Nanobody designs against a DUF1330 domain-containing protein

The target is a DUF1330 domain-containing protein from Gammaproteobacteria: MKALMIIQASITDLEKFKAYSAKAPSVVQQFGGKYVCIRTESEQLEGDNDSRKIVISEWPSMDAARKFWHSHEYQEIKKLRKDAATINVYLVEKN

The starting nanobody, numbered sequentially along its chain: DVQLVESGGGLVQPGGSLRLSCAASESNIKLSLMAWYRQGPGEQRELVAVIDDEGNTAYADSVKGRFTISRDNAKNMVYLLMSNLRPEDTAVYYCNRIFDTPWGQGTQVTVSS

Co-folded model of the target and the binder:
Amino acid sequence: MKALMIIQASITDLEKFKAYSAKAPSVVQQFGGKYVCIRTESEQLEGDNDSRKIVISEWPSMDAARKFWHSHEYQEIKKLRKDAATINVYLVEKN
Amino acid sequence: DVQLVESGGGLVQPGGSLRLSCAASESNIKLSLMAWYRQGPGEQRELVAVIDDEGNTAYADSVKGRFTISRDNAKNMVYLLMSNLRPEDTAVYYCNRIFDTPWGQGTQVTVSS
Repeated sequence: MKALMIIQASITDLEKFKAYSAKAPSVVQQFGGKYVCIRTESEQLEGDNDSRKIVISEWPSMDAARKFWHSHEYQEIKKLRKDAATINVYLVEKN
Repeated sequence: DVQLVESGGGLVQPGGSLRLSCAASESNIKLSLMAWYRQGPGEQRELVAVIDDEGNTAYADSVKGRFTISRDNAKNMVYLLMSNLRPEDTAVYYCNRIFDTPWGQGTQVTVSS
């Protein structure tokens, strides 16, 4: 069963985020992920105000997504975005 | 589904200027984090400049002070103004949304005396 990694992000330091964004796609691809929704138009229809942008990636399985997340390769590039954005990340199994 | 077409490249002498254009045809890009990339002969593709939906910008160290990224959301366009060009700026230049995977044909910039 495929999985979705759902990211809500607001960039607070574009210079640092630039460095992360240059490297992240290749690591996602290396571990079998692909971006399926990238900071497109979104509209909050209900709930407390949250203006963060949404990015969604799709993975061949929950285990593949966990392997990516915990990999040495990803954990190294994740440091590049430290203090560069406020981020929530969810991993959800796709039915 | 966003189709991006790059244009404005050409042959220019060192010290010269060019303005590259990136036109989106099938969906608007006004909320997107947009970037210019370049790829020189035998090199990996390099992120050169990025602009967010609020107009904030960031640049690779190699082009700071010489290149300016901008956007015109009414026209669904992104631009790269390149000044004081050097031979090492010779590359195919690409425009894309950050993280997007389909690449256009790009536009060739050649800086040669």

All structures and binding effects here are computational predictions, not experimental measurements.

What does L31F+D100G do to the starting nanobody? Predicted binding is stronger. In CDR1, L31 rests only against the target's E41, whereas the larger F31 also reaches S42 and K53 and hydrogen-bonds to R39 through its backbone. Neighboring K30 gains a salt bridge with E41. In CDR3, G100 gives up most of the aspartate's contact with the target's I38. Wider coverage by the ring and removal of a charge beside a hydrophobic residue could both help. This design becomes the reference.

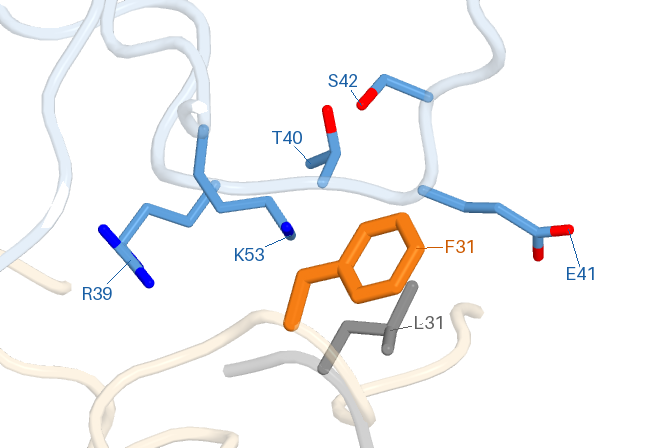
L31F, with the old side chain in gray, the new one in orange, and target residues R39, T40, E41, S42 and K53 in blue. Here and below, any dashes link polar atoms that lie close in one sampled model; the description keeps to bonds found in a majority of the models.

How does the reference respond to F31Y+R97G? Predicted affinity falls sharply. The model cannot place this nanobody reliably, so its contacts are unknown. Tyrosine adds a hydroxyl to the ring lying against the target's E41, S42 and K53, while glycine removes a CDR3 side chain that only grazes I38. Crowding or a looser loop might be responsible. Neither edit is kept.

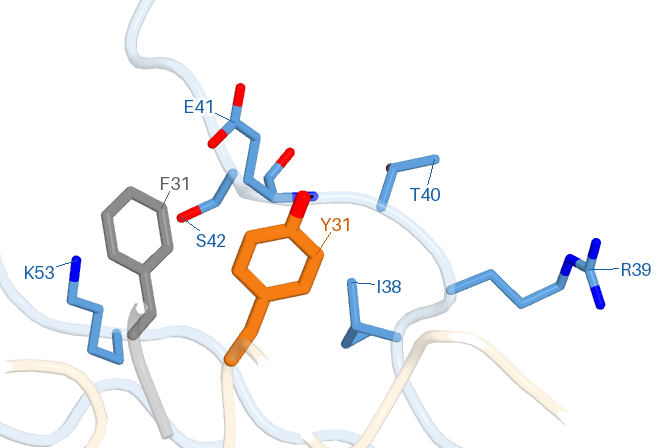
F31Y beside target residues I38 through S42 and K53.

What comes of K30R+N56R+A58S+I98V? The combination is predicted to strengthen binding. In CDR2, N56 only brushes the target's L14, but the longer R56 hydrogen-bonds to the backbone of I11. A58 leans on L14 and E15; S58 lies against L14 and K18 and hydrogen-bonds to E15 and K18. R30 preserves the salt bridge with E41, and the shorter V98 loosens contact with S21. The new hydrogen bonds are a plausible source of the gain, though no edit is isolated. All four enter the new reference.

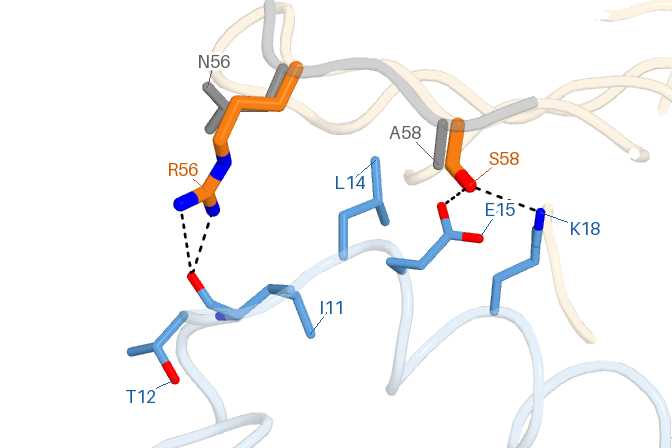
A58S and N56R near target residues I11, T12, L14, E15 and K18.

And N28D+V50I+D52A+S58R? These edits are predicted to be strongly deleterious, and no dependable complex emerges. In the reference, N28 skims the target's E41, V50 sits against L14 and K18, and D52 touches L14. Arginine at 58 would replace a small hydrogen-bonding partner of K18 with a long side chain of like charge, which may fit poorly. The reference stands.

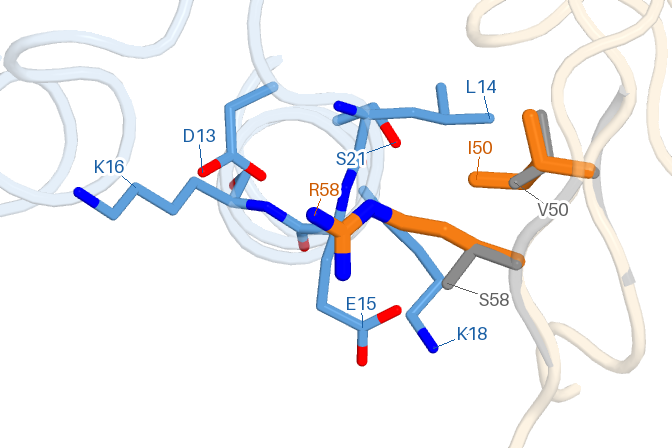
S58R and V50I laid onto the earlier design's pose, near target residues D13 through K16, K18 and S21.

What happens with R30K+F31N+R56N+S58A? Predicted binding is weaker, so the edits are dropped. K30 loses the salt bridge with the target's E41. N31 retains the backbone bond to R39 and the contact with K53, but leaves E41 and S42. The hydrogen bonds made by the binder's R56, S58 and S32 disappear. A salt bridge from framework K64 to the target's E15 apparently does not compensate.

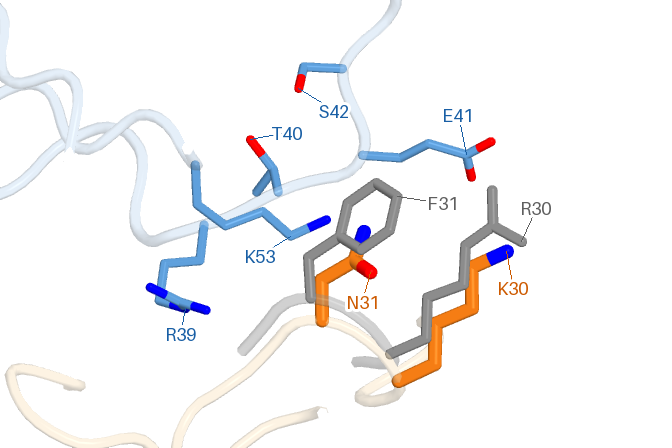
F31N and R30K beside target residues R39 through S42 and K53.

How does S32L+G100S fare? It is predicted to weaken binding greatly. S32 in CDR1 hydrogen-bonds to the backbone of the target's R39; leucine can touch R39 but has no hydroxyl to make that bond. S100, like glycine, hardly meets I38. The lost bond seems the likelier cause, even though the binder's D53 gains a salt bridge with the target's K53. The reference is unchanged.

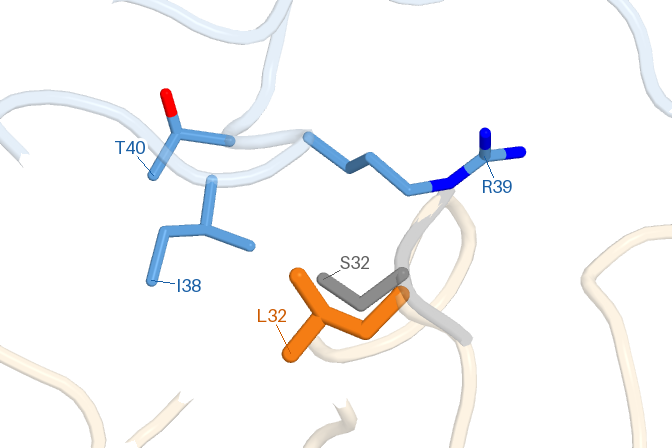
S32L next to target residues I38, R39 and T40.

What is the effect of N28D+R30H+R97L+F99W? Predicted affinity falls steeply, and the nanobody shifts on the target. F99 in CDR3 lies among the target's F17, Y20, S21, P25, Y35 and I38. The bulkier W99 keeps F17, Y20 and Y35 and reaches I7, A9, V55 and I87. L97 settles against Y35 and I38, and D28 pairs with R39. However, H30 has no lasting contact, and the binder's F31 and S32 lose their bonds to R39. The new hydrophobic contacts appear to come at the expense of CDR1's hold, and the design is set aside.

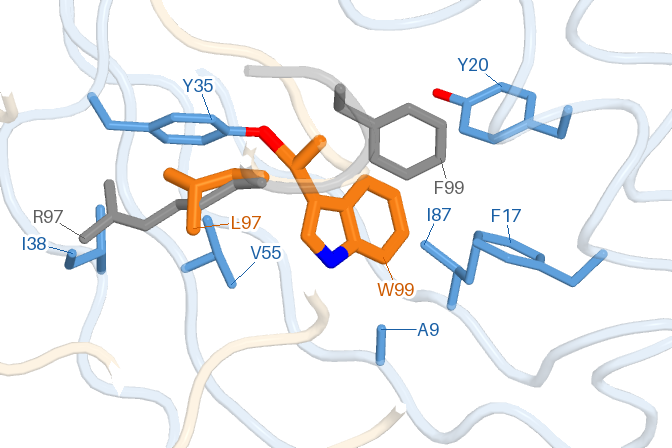
F99W and R97L, with the old binder laid onto the new pose, among target residues A9, F17, Y20, Y35, I38, V55 and I87.

Where does L33K+T57N+F99T+G100Q lead? Predicted binding is far weaker, with no trustworthy placement. Lysine would put a positive charge where L33 meets the target's I11, F17 and R39, and threonine is probably too small to fill the space F99 occupies. Positions 57 and 100 have only faint contacts to lose, with L14 and I38. None of the edits is retained.

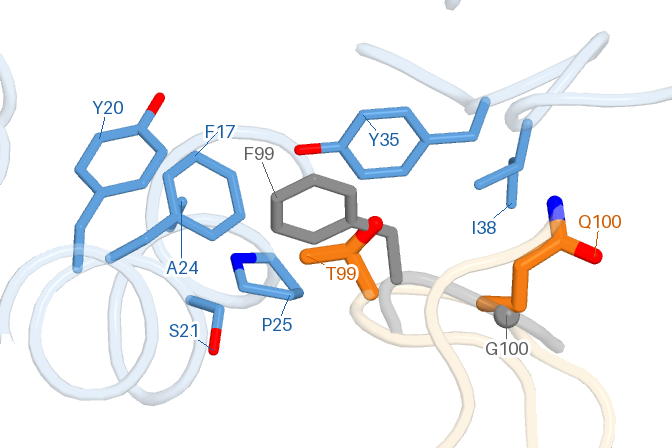
F99T and G100Q laid onto the earlier design's pose, with target residues F17, Y20, S21, A24, P25, Y35 and I38.

What about R30E+R97K? The pair is predicted to be harmful and is not adopted. Reversing the charge at 30 removes the salt bridge with the target's E41, and the two glutamates may repel each other. The binder's S32 also loses its bond to R39. K97 grazes I38 and T40 just as arginine does, so the contacts point more toward position 30.

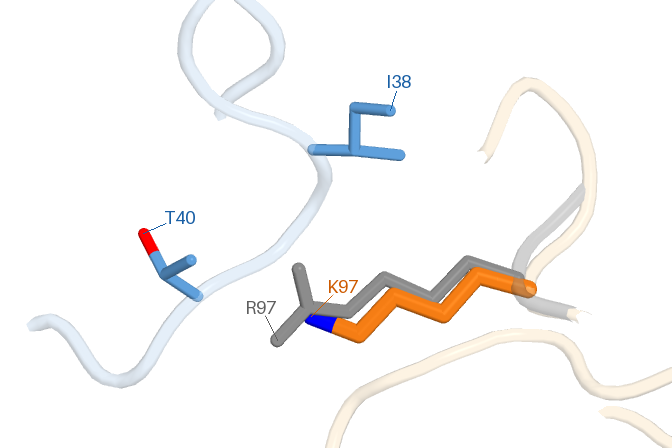
R97K near target residues I38 and T40.

How does S32Y+R97F compare with the reference? Its predicted affinity is much lower. Y32 trades serine's hydrogen bond for contact with the target's I38 and R39, and F97 presses on I38. The binder's F31 moves its backbone bonding from R39 to T40 and leaves K53, while L33 leaves I11. The added rings seem to push CDR1 out of position. Both edits are discarded.

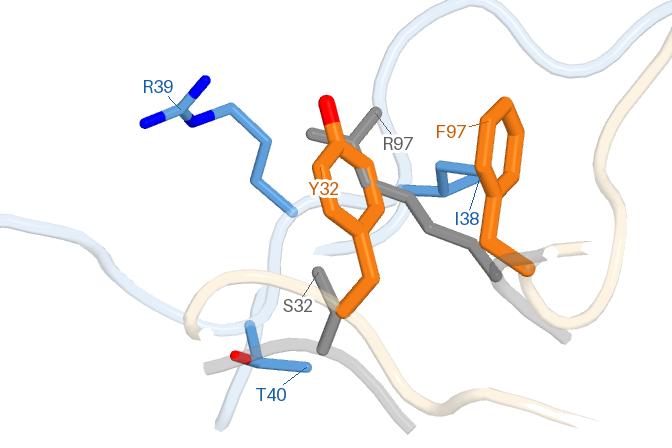
S32Y and R97F beside target residues I38, R39 and T40.

What follows from V50T+D52S+S58I+R97K? These edits are predicted to weaken binding severely, and the model finds no convincing arrangement. Threonine would bring a hydroxyl to V50's nonpolar contact with the target's L14, serine would shorten residue 52 beside L14, and isoleucine cannot reproduce S58's hydrogen bonds to E15 and K18. K97 preserves the charge. The individual effects cannot be separated, and the reference stays.

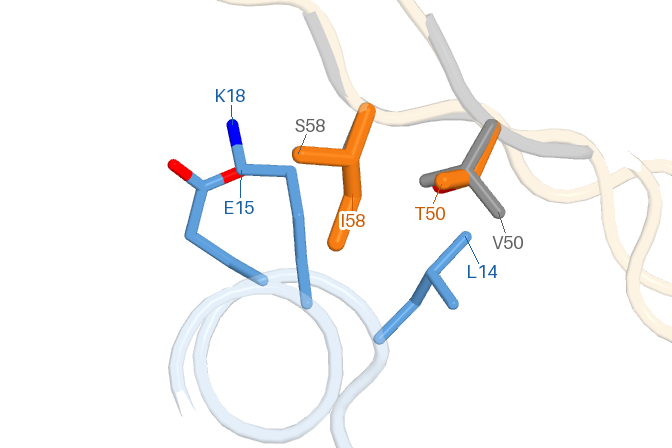
S58I and V50T laid onto the earlier design's pose, near target residues L14, E15 and K18.

What does L33Y+V50F bring? Predicted binding is much weaker. Y33 touches the target's I11, F17 and R39 just as leucine does, and F50 adds F17 to valine's contacts with L14 and K18. These contacts do not explain the loss, although two large rings against the same F17 could be crowded. The reference keeps L33 and V50.

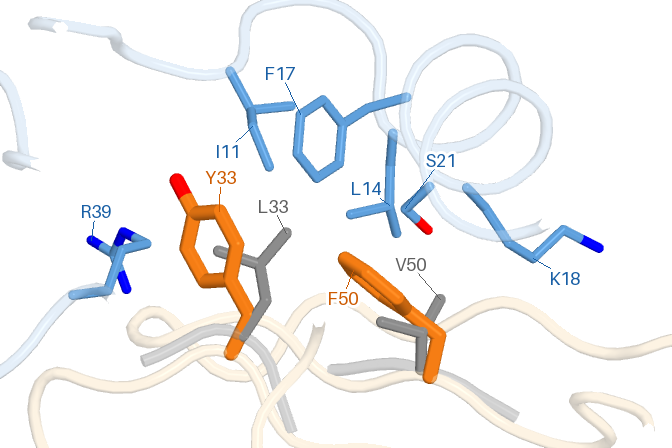
L33Y and V50F among target residues I11, L14, F17, K18, S21 and R39.

How does the nanobody take L33Q+T57L+S58R+G100F? The set is predicted to be highly deleterious, leaving the binding geometry uncertain. Glutamine would place a polar amide against the target's hydrophobic I11 and F17, and arginine again displaces the serine that bonds to E15 and K18. L57 and F100 add bulk where contact with L14 and I38 is slight. Any of these could contribute, and none carries forward.

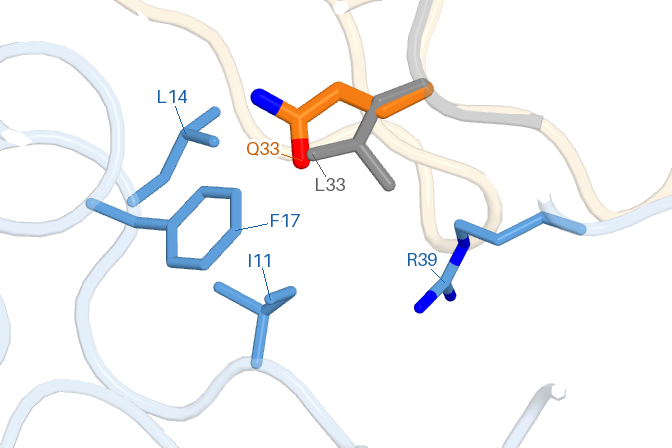
L33Q laid onto the earlier design's pose, near target residues I11, L14, F17 and R39.

What results from S32I+R97M? Predicted affinity drops markedly. I32 touches the target's R39 but cannot bond to its backbone as serine does, and M97 makes firmer contact with I38 than arginine. As with leucine and tyrosine at 32, added bulk appears a poor substitute for the hydrogen bond, though a second edit accompanies each of them. The reference holds.

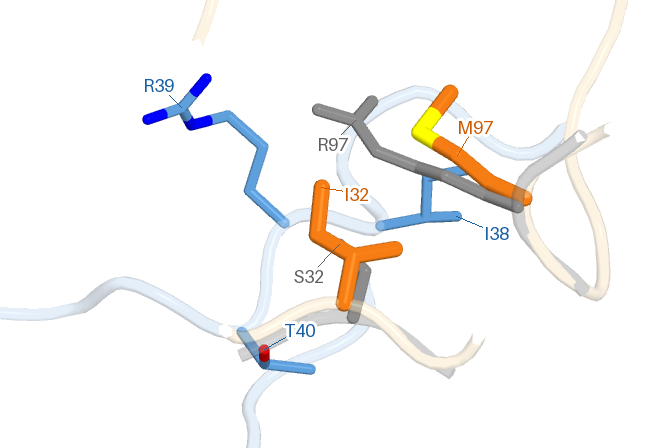
S32I and R97M next to target residues I38, R39 and T40.

And V50P+R97N? This pair is predicted to be very harmful, and no reliable complex is obtained. Proline lacks a backbone NH and may distort the strand that holds residue 50 against the target's L14 and K18. Asparagine removes the charge from a position only lightly in touch with I38 and T40. Neither edit is taken up.

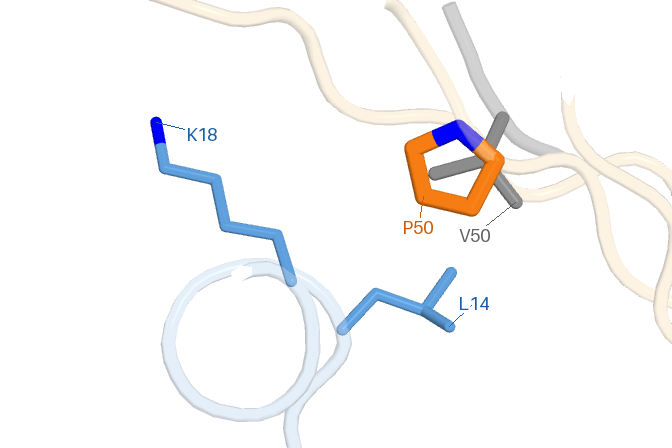
V50P near target residues L14 and K18.

What happens when CDR1 carries R30Y+F31I+S32G+L33H? Predicted binding is far weaker, and the nanobody's position cannot be established. The edits remove the charge that pairs with the target's E41, the ring spanning E41, S42 and K53, the hydroxyl bonded to R39, and the leucine against I11 and F17. Losing these together probably unseats the loop. The reference is retained.

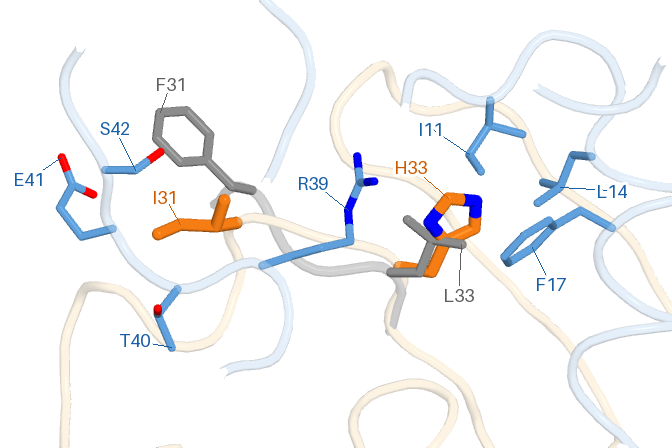
F31I and L33H laid onto the earlier design's pose, with target residues I11, L14, F17 and R39 through S42.

What does S58T+V98S do? It is predicted to weaken binding substantially. Despite keeping a hydroxyl, T58 only rests against the target's E15, without serine's hydrogen bonds or its contacts with L14 and K18. S98, like valine, makes only glancing contacts. The binder's L33, A35 and Y37 now meet K18, while R30 loses its salt bridge, S32 its hydrogen bond and L33 its contact with F17. Either edit may be rearranging the interface, and neither is kept.

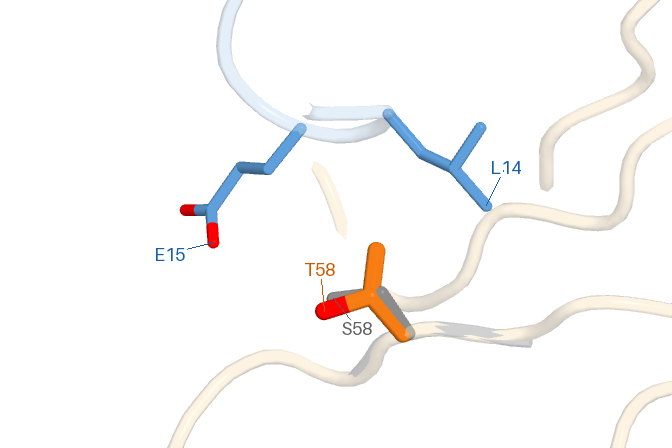
S58T, with the old binder laid onto the new pose, near target residues L14 and E15.

Which design is best overall? It is the reference carrying K30R+L31F+N56R+A58S+I98V+D100G. Its predicted binding is far stronger than that of the starting nanobody, with moderate confidence in the modelled interface.

Its sequence is: DVQLVESGGGLVQPGGSLRLSCAASESNIRFSLMAWYRQGPGEQRELVAVIDDEGRTSYADSVKGRFTISRDNAKNMVYLLMSNLRPEDTAVYYCNRVFGTPWGQGTQVTVSS

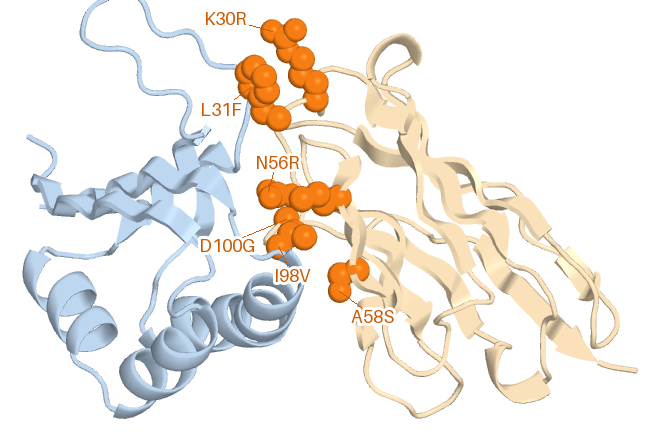
The whole final complex, with the target in pale blue, the binder in pale orange, and side chains that differ from the start as orange spheres.

What does this target want from a binder? Along the target's loop from R39 to S42, the predictions favor a positive residue at binder position 30 to pair with E41, phenylalanine at 31, and a small hydrogen-bonding serine at 32, with D53 forming a salt bridge to R39. On the hydrophobic surface around the target's L14 and F17, they favor modest aliphatic side chains at 33 and 50, and phenylalanine at 99 reaching across to Y35 and I38. In CDR2, they favor arginine at 56 to reach the target's I11 backbone and serine at 58 to bond with E15 and K18.

The predictions argue against an acid at 30, bulk at 32 or 58, polar or aromatic replacements at 33 and 50, and resizing F99. R97 makes little contact, yet every design replacing it has weaker predicted binding. Because edits always come in groups, these preferences are inferences, and they favor preserving the modelled hydrogen bonds and salt bridges over simply adding hydrophobic contact.